The target is an 8-oxo-dGTP diphosphatase from Actinomycetes: MDEGTNIVMINSAGQVLLYLRDDKPTIKFPNTWCLPGGYVEQGEQPHECIRREIEEEMGVVLEEVRPLVSATRSYGVEHTFWTEIDLDLDHVVLTEGQRLKWFTRAEIDATPLGYEDNAILADFFARRDHA

The starting binder is a nanobody, numbered sequentially along its chain: QVQLVETGGGLVQAGGSLRLSCVASGGISGFASFGWFRQAPGKERDFVAGIRSIGGRTYYQDSVKGRFTISRDNAKNTVYLQMNSLKPEDTAVYYCKARNPLRQRPPESGGVWGRGTLVTVSS

The two are predicted to dock like this:
């Protein structure tokens, strides 16, 4: 059974990195903002997967990722990680999807995201508010 | 439209070798990974080996580690499975699979399967 990963990358300004999915009628959530992520390969741990996915997709080597939650979601088992990182998007090479953008918390609240990402981010920010 | 065609199956004695080939008619760029799976009679299709398109990292089921090697040749749009030290329990239909583009999360399990090639290992 395939497992998924995704990651909340938050910068020093408190903004979260999202990517815009391709506008294709044959994929789920076309033209929709989502958290970066991917499929866990057989013989791979989830934390290895998300670091590999980010490096492959953006050319960014994450030094450390921290677990946030692992859950059975409506679309399957998913492992969510988080990290603090500042990226200059003008210097990031995106290999797939339309674009990357730093979203403020207010922008996230106003934007229907794919998957369960609005709920994931609401939980993430609730935890930070109490830390 | 990408189609995957496996070749190289056949009958071989235990201890022998075979090399399977999977040719992608629409090219192998654009997929996140390729894999080999196998299905013995009456069983479910099982993972055998996989290779990531970027960086070339490989993955193997424990029972084939050290005996099987997955590789790819981008110029030929081909993924290979070199199978050495074959055993009767390796008898199965072997399938090539191309996995989803990058940034796909479940349930987007899309991908392309080949038709399969039969490998029979006699004792």
């Amino acid at each position: 059974m395939d497992e998924g990963t995704n990651i909340v990358m938050i910068n020093s300004a408190g903004q979260v990195l999202l990517y815009l999915r391709d506008d294709k009628p044959t994929i789920k959530f076309p033209n929709t903002w989502c958290l970066p992520g991917g499929y866990v390969e057989q013989g791979e741990q989830p934390h290895e997967c998300i670091r590999r996915e980010i490096e492959e997709e953006m050319g960014v080597v994450l030094e450390e990722v921290r677990p946030l939650v692992s859950a059975t979601r409506s679309y399957g088992v998913e492992h969510t990680f988080w990290t603090e990182i500042d990226l200059d998007l003008d210097h990031v090479v995106l290999t797939e999807g339309q674009r990357l953008k730093w979203f403020t918390r207010a922008e996230i609240d106003a934007t229907p995201l794919g998957y369960e990402d609005n709920a994931i981010l609401a939980d993430f920010f609730a935890r930070r508010d109490h830390a | 439209q990408v189609q995957l065609v496996e070749t190289g199956g056949g009958l071989v004695q235990a201890g022998g070798s075979l090399r399977l080939s999977c040719v992608a008619s629409g090219g192998i760029s654009g997929f996140a990974s390729f894999g080999w799976f196998r299905q013995a009679p009456g069983k479910e299709r099982d993972f055998v080996a996989g290779i990531r398109s970027i960086g070339g990292r490989t993955y193997y089921q424990d029972s084939v580690k050290g005996r099987f090697t997955i590789s790819r040749d981008n110029a030929k749009n081909t993924v290979y499975l070199q199978m050495n030290s074959l055993k009767p329990e390796d008898t199965a239909v072997y399938y090539c699979k191309a996995r989803n583009p990058l940034r796909q999360r479940p349930p987007e399990s899309g991908g392309v399967w080949g038709r399969g090639t039969l490998v029979t290992v006699s004792s």

Every structure and outcome here comes from computer prediction, not measurement.

## Trial 1

Q: Binder Ser33 hydrogen-bonds to target Glu41, Asn100 grazes target Tyr39, and Arg103 lies against target Glu57 and Glu96. If we make S33Y+N100Y+R103K, do we lose predicted affinity?

A: Yes, it falls sharply. No reliable pose emerges, and the blame cannot be divided among the substitutions.

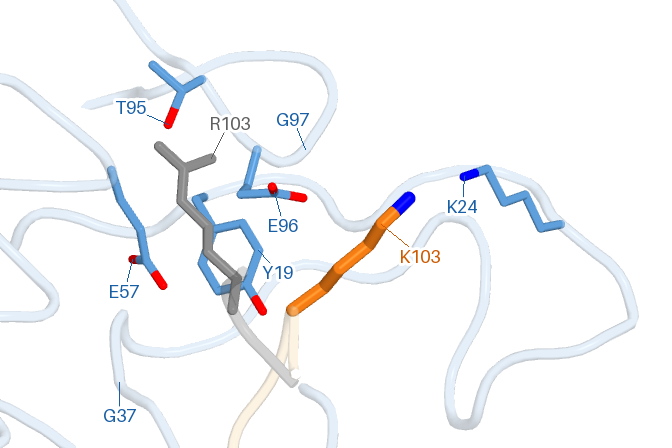
R103K near target Tyr19, Glu57 and Glu96, with the old side chain gray, the new one orange and target residues blue. In every panel, a dashed line is a polar contact in that particular model; the text goes by what most predictions agree on, which may be fewer bonds.

## Trial 2

Q: Binder Arg103, in CDR3, also bonds through its backbone to target Tyr19 and Arg21. Is R103G expected to keep, gain or lose binding?

A: Likely to gain it. Glycine keeps only the Arg21 bond, while binder Arg105 trades a hydrogen bond with target Tyr75 for one with Tyr115. A smaller residue may let the loop settle better. R103G carries forward.

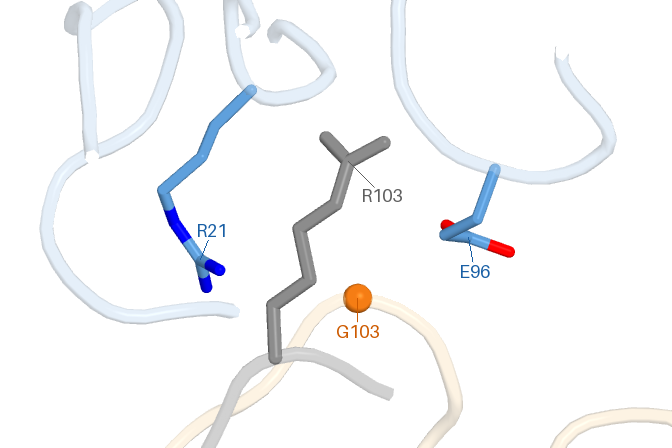
R103G near target Arg21 and Glu96, with the old binder overlaid on the new pose.

## Trial 3

Q: Binder Gly103 has just that backbone bond to target Arg21. Does G103L send predicted binding up, down or leave it flat?

A: Down. Leucine adds contacts with target Tyr19, Glu57 and Glu96, but a greasy side chain probably suits those carboxylates poorly. Gly103 stays.

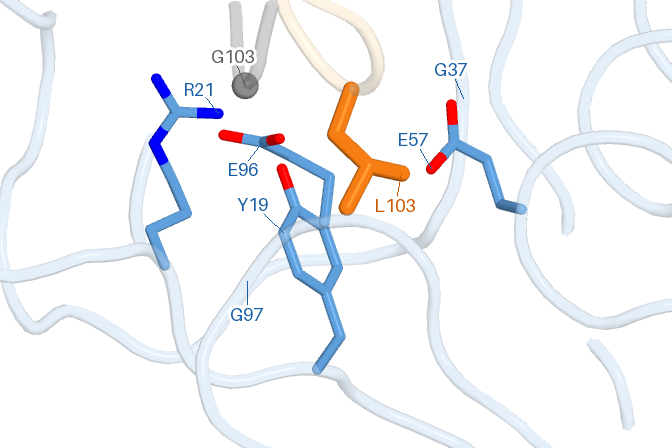
G103L beside target Tyr19, Arg21, Glu57 and Glu96.

## Trial 4

Q: Binder Arg52, in CDR2, forms salt bridges with target Glu41, Glu53 and Glu56. Binder Leu102 touches target Glu96, and Gly110 has no lasting contact. With R52N+L102N+G110K, is modelled binding tightened or loosened?

A: Greatly loosened, with no dependable pose. Losing the charge facing three glutamates is a plausible cause, though not an isolated one.

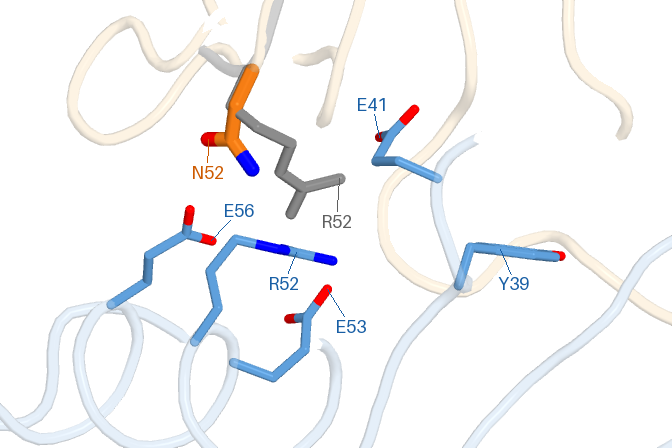
R52N near target Glu41, Glu53 and Glu56, with the variant overlaid on the earlier pose.

## Trial 5

Q: Binder Glu108 bonds through its backbone to target Tyr39, and Ser109 brushes target Lys28 and Tyr39. Would E108D+S109N help or hurt the predicted interaction?

A: Help. Asp108 keeps the bond and rests against target Lys28, while Asn109 makes only glancing contact. The shorter acid may fit better beside that lysine, but neither substitution is tested alone. Both join the best design so far.

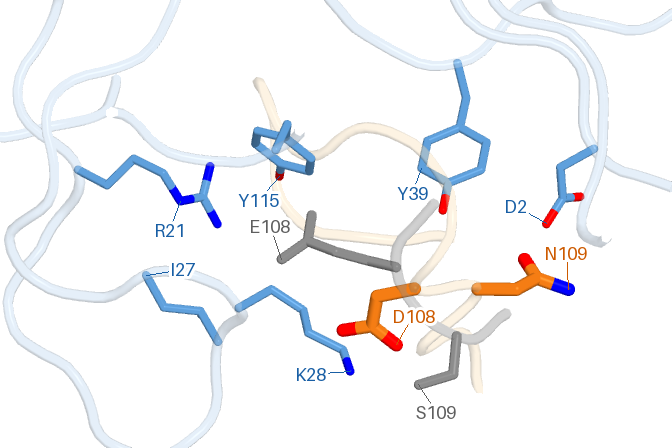
E108D+S109N near target Asp2, Lys28 and Tyr39.

## Trial 6

Q: Binder Arg52 faces its three glutamates, and Pro106 sits against target Asp2, Gly4, Tyr39 and Tyr75. If we make R52K+P106L, do we lose predicted affinity?

A: Yes, heavily, and no convincing pose remains. Lysine may not match arginine's spread of hydrogen bonds, or the loop may need proline's rigidity.

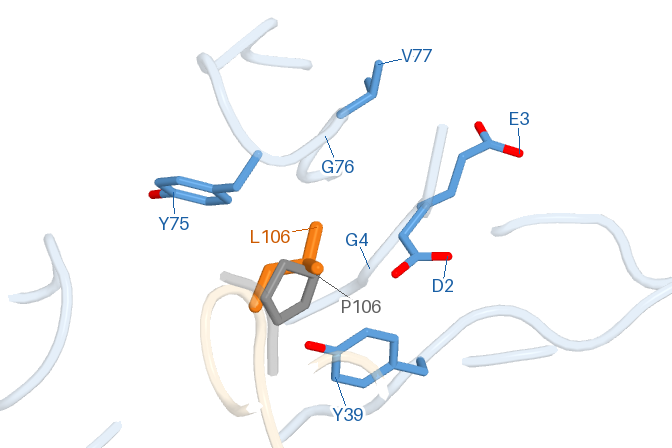
P106L among target Asp2, Gly4, Tyr39 and Tyr75.

## Trial 7

Q: Binder Leu102 lies against target Glu56, Glu57 and Glu96, while Gln104 only skims the target. Is L102S+Q104R expected to keep, gain or lose binding?

A: Likely to lose it. Ser102 hardly makes contact, and Arg104 bridges to target Glu78 and Asp117, the starting partners of binder Arg105. The two arginines may be competing for one site.

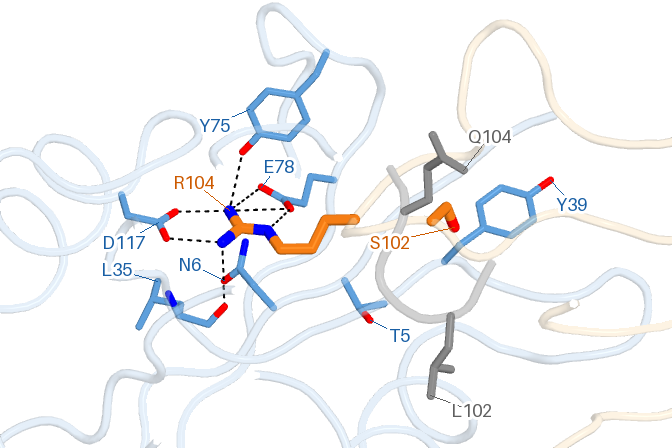
Q104R and L102S with target Asn6, Glu78 and Asp117, the old binder overlaid on the new pose.

## Trial 8

Q: Binder Pro101 brushes target Ile27, with Leu102 and Gln104 placed as before. Up, down or flat: how does P101A+L102S+Q104R affect predicted binding?

A: Down. Ser102 hydrogen-bonds to target Asp22, Lys24 and Glu96, and Arg104 pairs with target Glu57. These polar gains may not repay the loss of leucine's packing.

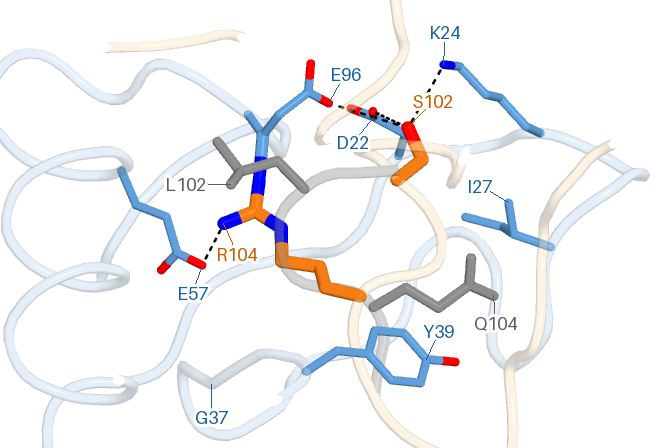
Q104R and L102S near target Asp22, Lys24, Glu57 and Glu96.

## Trial 9

Q: Binder Arg52 holds its salt bridges, and Asp108 contacts target Lys28 and Tyr39. With R52K+D108N, is modelled binding tightened or loosened?

A: Much loosened, without a trustworthy pose. Both R52K variants fare badly, which suggests that positive charge alone is not enough there, although each carries a second substitution.

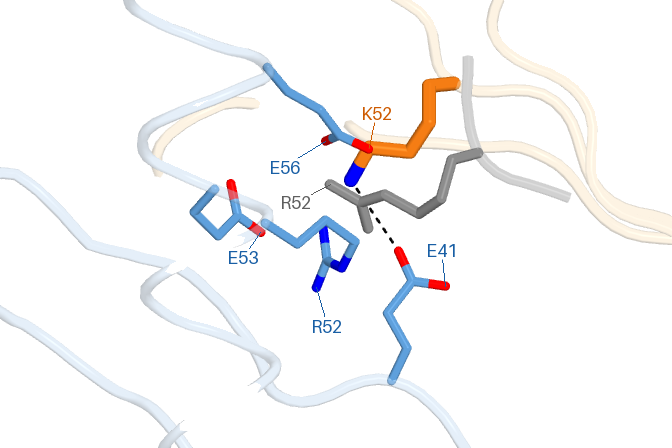
R52K with target Glu41, Arg52, Glu53 and Glu56.

## Trial 10

Q: Binder Pro101 and Gln104 touch the target lightly, and Gly103 has a backbone bond to target Tyr19. Would P101A+G103A+Q104R help or hurt the predicted interaction?

A: Help. Arg104 lies against target Tyr19 and forms a salt bridge with Glu57, the alanines make little contact, and binder Leu102 moves toward target Arg21 and Asp22. Compared with trial 8, keeping Leu102, adding Ala103, or both apparently make the difference. All three substitutions carry forward.

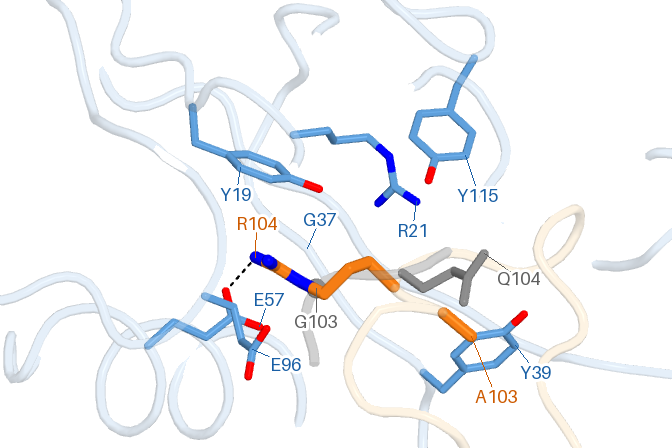
Q104R and G103A near target Tyr19, Tyr39 and Glu57.

## Trial 11

Q: Binder Tyr59 contacts target Glu41, Glu44 and Arg52, and binder Arg104 pairs with target Glu57. If we make Y59K+R104T, do we lose predicted affinity?

A: Yes, a great deal. Lys59 bonds only to the backbone of target Gly43, and Thr104 turns to target Tyr39. Losing the aromatic packing, the salt bridge or both could explain it.

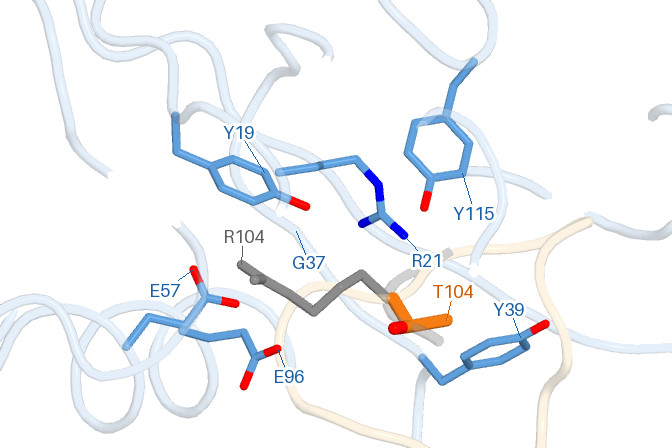
R104T near target Tyr19, Tyr39 and Glu57.

## Trial 12

Q: Binder Arg52 meets the glutamate cluster, and Leu102 rests on target Asp22, Lys24 and Ile27. Is R52Y+L102I expected to keep, gain or lose binding?

A: Likely to lose much of it. The pose moves, Tyr52 lies against target Arg52, Glu55 and Glu56, and Ile102 touches target Glu96. A neutral ring presumably cannot replace the salt bridges.

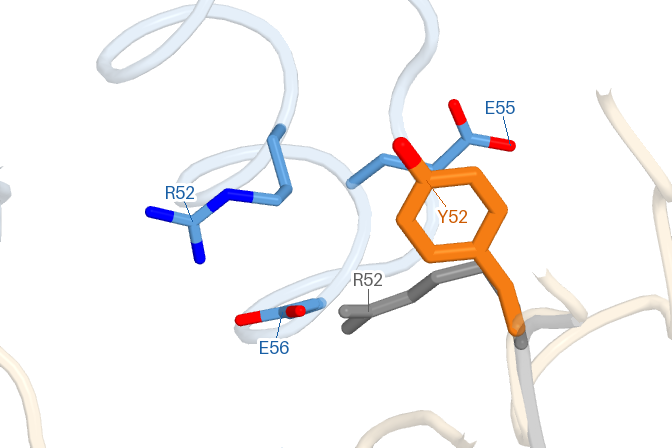
R52Y by target Arg52, Glu55 and Glu56, with the old binder overlaid on the new pose.

## Trial 13

Q: Binder Arg99 pairs with target Asp2, Leu102 sits by target Lys24 and Ile27, and Arg104 pairs with target Glu57. Up, down or flat: how does R99V+L102W+R104W affect predicted binding?

A: Far down. Val99 loses contact, and although both tryptophans pack against the target, two salt bridges disappear. Bulk seems a poor replacement for charge here.

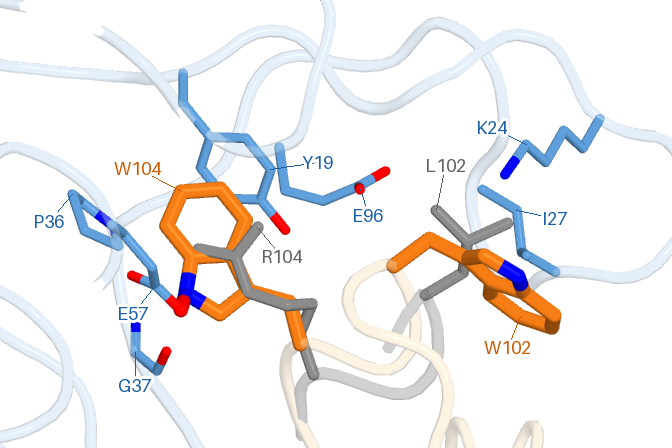
R104W and L102W near target Tyr19, Lys24, Ile27 and Glu57.

## Trial 14

Q: Binder Arg105 bridges to target Glu78 and Asp117 and hydrogen-bonds to the backbone of target Leu35. With R105F, is modelled binding tightened or loosened?

A: Strongly loosened. The pose changes, Phe105 lies by target Tyr39 and Tyr75, and binder Arg104 takes over the Leu35 and Glu78 contacts. This single substitution suggests that Arg105 anchors the loop in an acidic site.

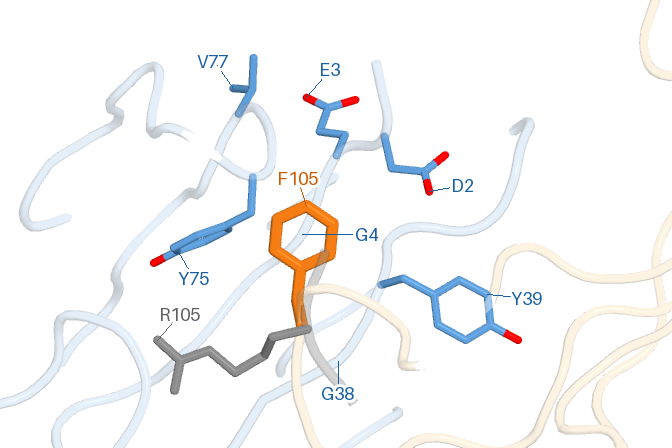
R105F near target Asp2, Gly4, Tyr39 and Tyr75.

## Trial 15

Q: Binder Arg57 has no stable contact, while Leu102 bonds to target Arg21 and rests on Asp22, Lys24 and Ile27. Would R57K+L102I help or hurt the predicted interaction?

A: Hurt, badly. Lys57 also stays clear of the target, and Ile102 keeps only the Ile27 contact. Branching near the backbone may disturb the loop, though the contacts hardly explain so large a drop.

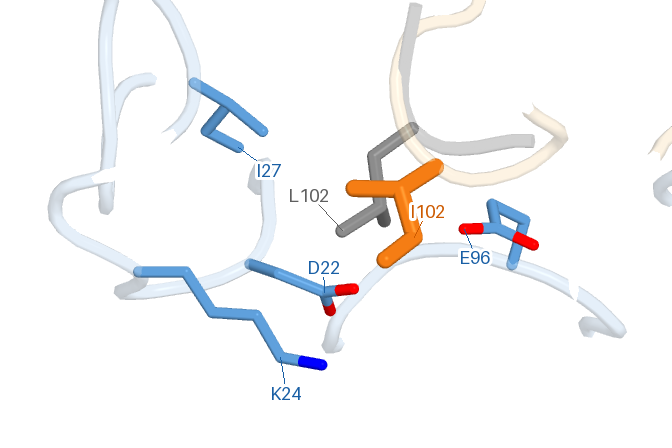
L102I beside target Asp22, Lys24 and Ile27.

## Trial 16

Q: Binder Arg104 pairs with target Glu57, and Pro107 nestles against target Lys28, Tyr75 and Tyr115. If we make R104Q+P107G, do we lose predicted affinity?

A: Yes, it falls. Gln104 hydrogen-bonds to target Tyr19 and Glu57, and Gly107 makes backbone bonds to target Lys28 and Tyr75. These probably fail to offset the lost charge and proline packing.

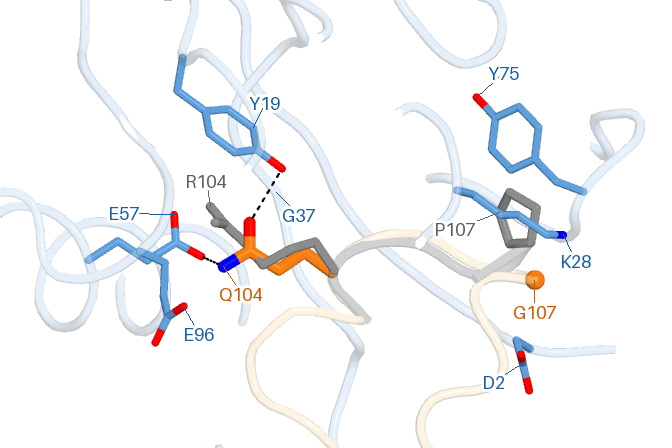
R104Q+P107G near target Tyr19, Lys28, Glu57 and Tyr75.

## What the target wants

The best design overall comes from trial 10. It carries P101A+R103A+Q104R+E108D+S109N and is predicted to bind far better than the start: QVQLVETGGGLVQAGGSLRLSCVASGGISGFASFGWFRQAPGKERDFVAGIRSIGGRTYYQDSVKGRFTISRDNAKNTVYLQMNSLKPEDTAVYYCKARNALARRPPDNGGVWGRGTLVTVSS

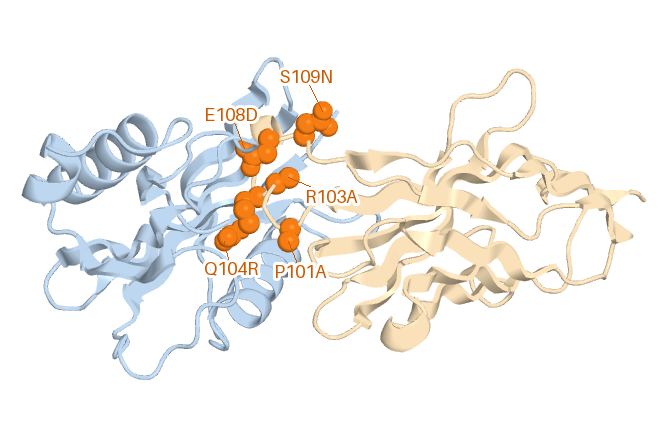
The final complex, with the target pale blue, the binder pale orange and side chains that differ from the start as orange spheres.

The predictions favor binder arginines facing the target's acidic patches: Arg105 at Glu78 and Asp117, Arg52 at Glu41, Glu53 and Glu56, Arg104 at Glu57, and Arg99 at Asp2. Only Arg105 is tested alone, and Arg104 appears in an improved design only alongside Leu102 and Ala103.

Elsewhere on the binder, they favor a small residue at 103, leucine at 102 and aspartate at 108, near target Arg21. They also favor keeping Tyr59 against target Glu41 and Glu44, and Pro106 and Pro107 against the target's tyrosines.

The changes to avoid are replacing binder Arg52, even with lysine, trading salt bridges for aromatic bulk, and putting a large side chain at 103. Extra contacts alone do not ensure better predicted binding.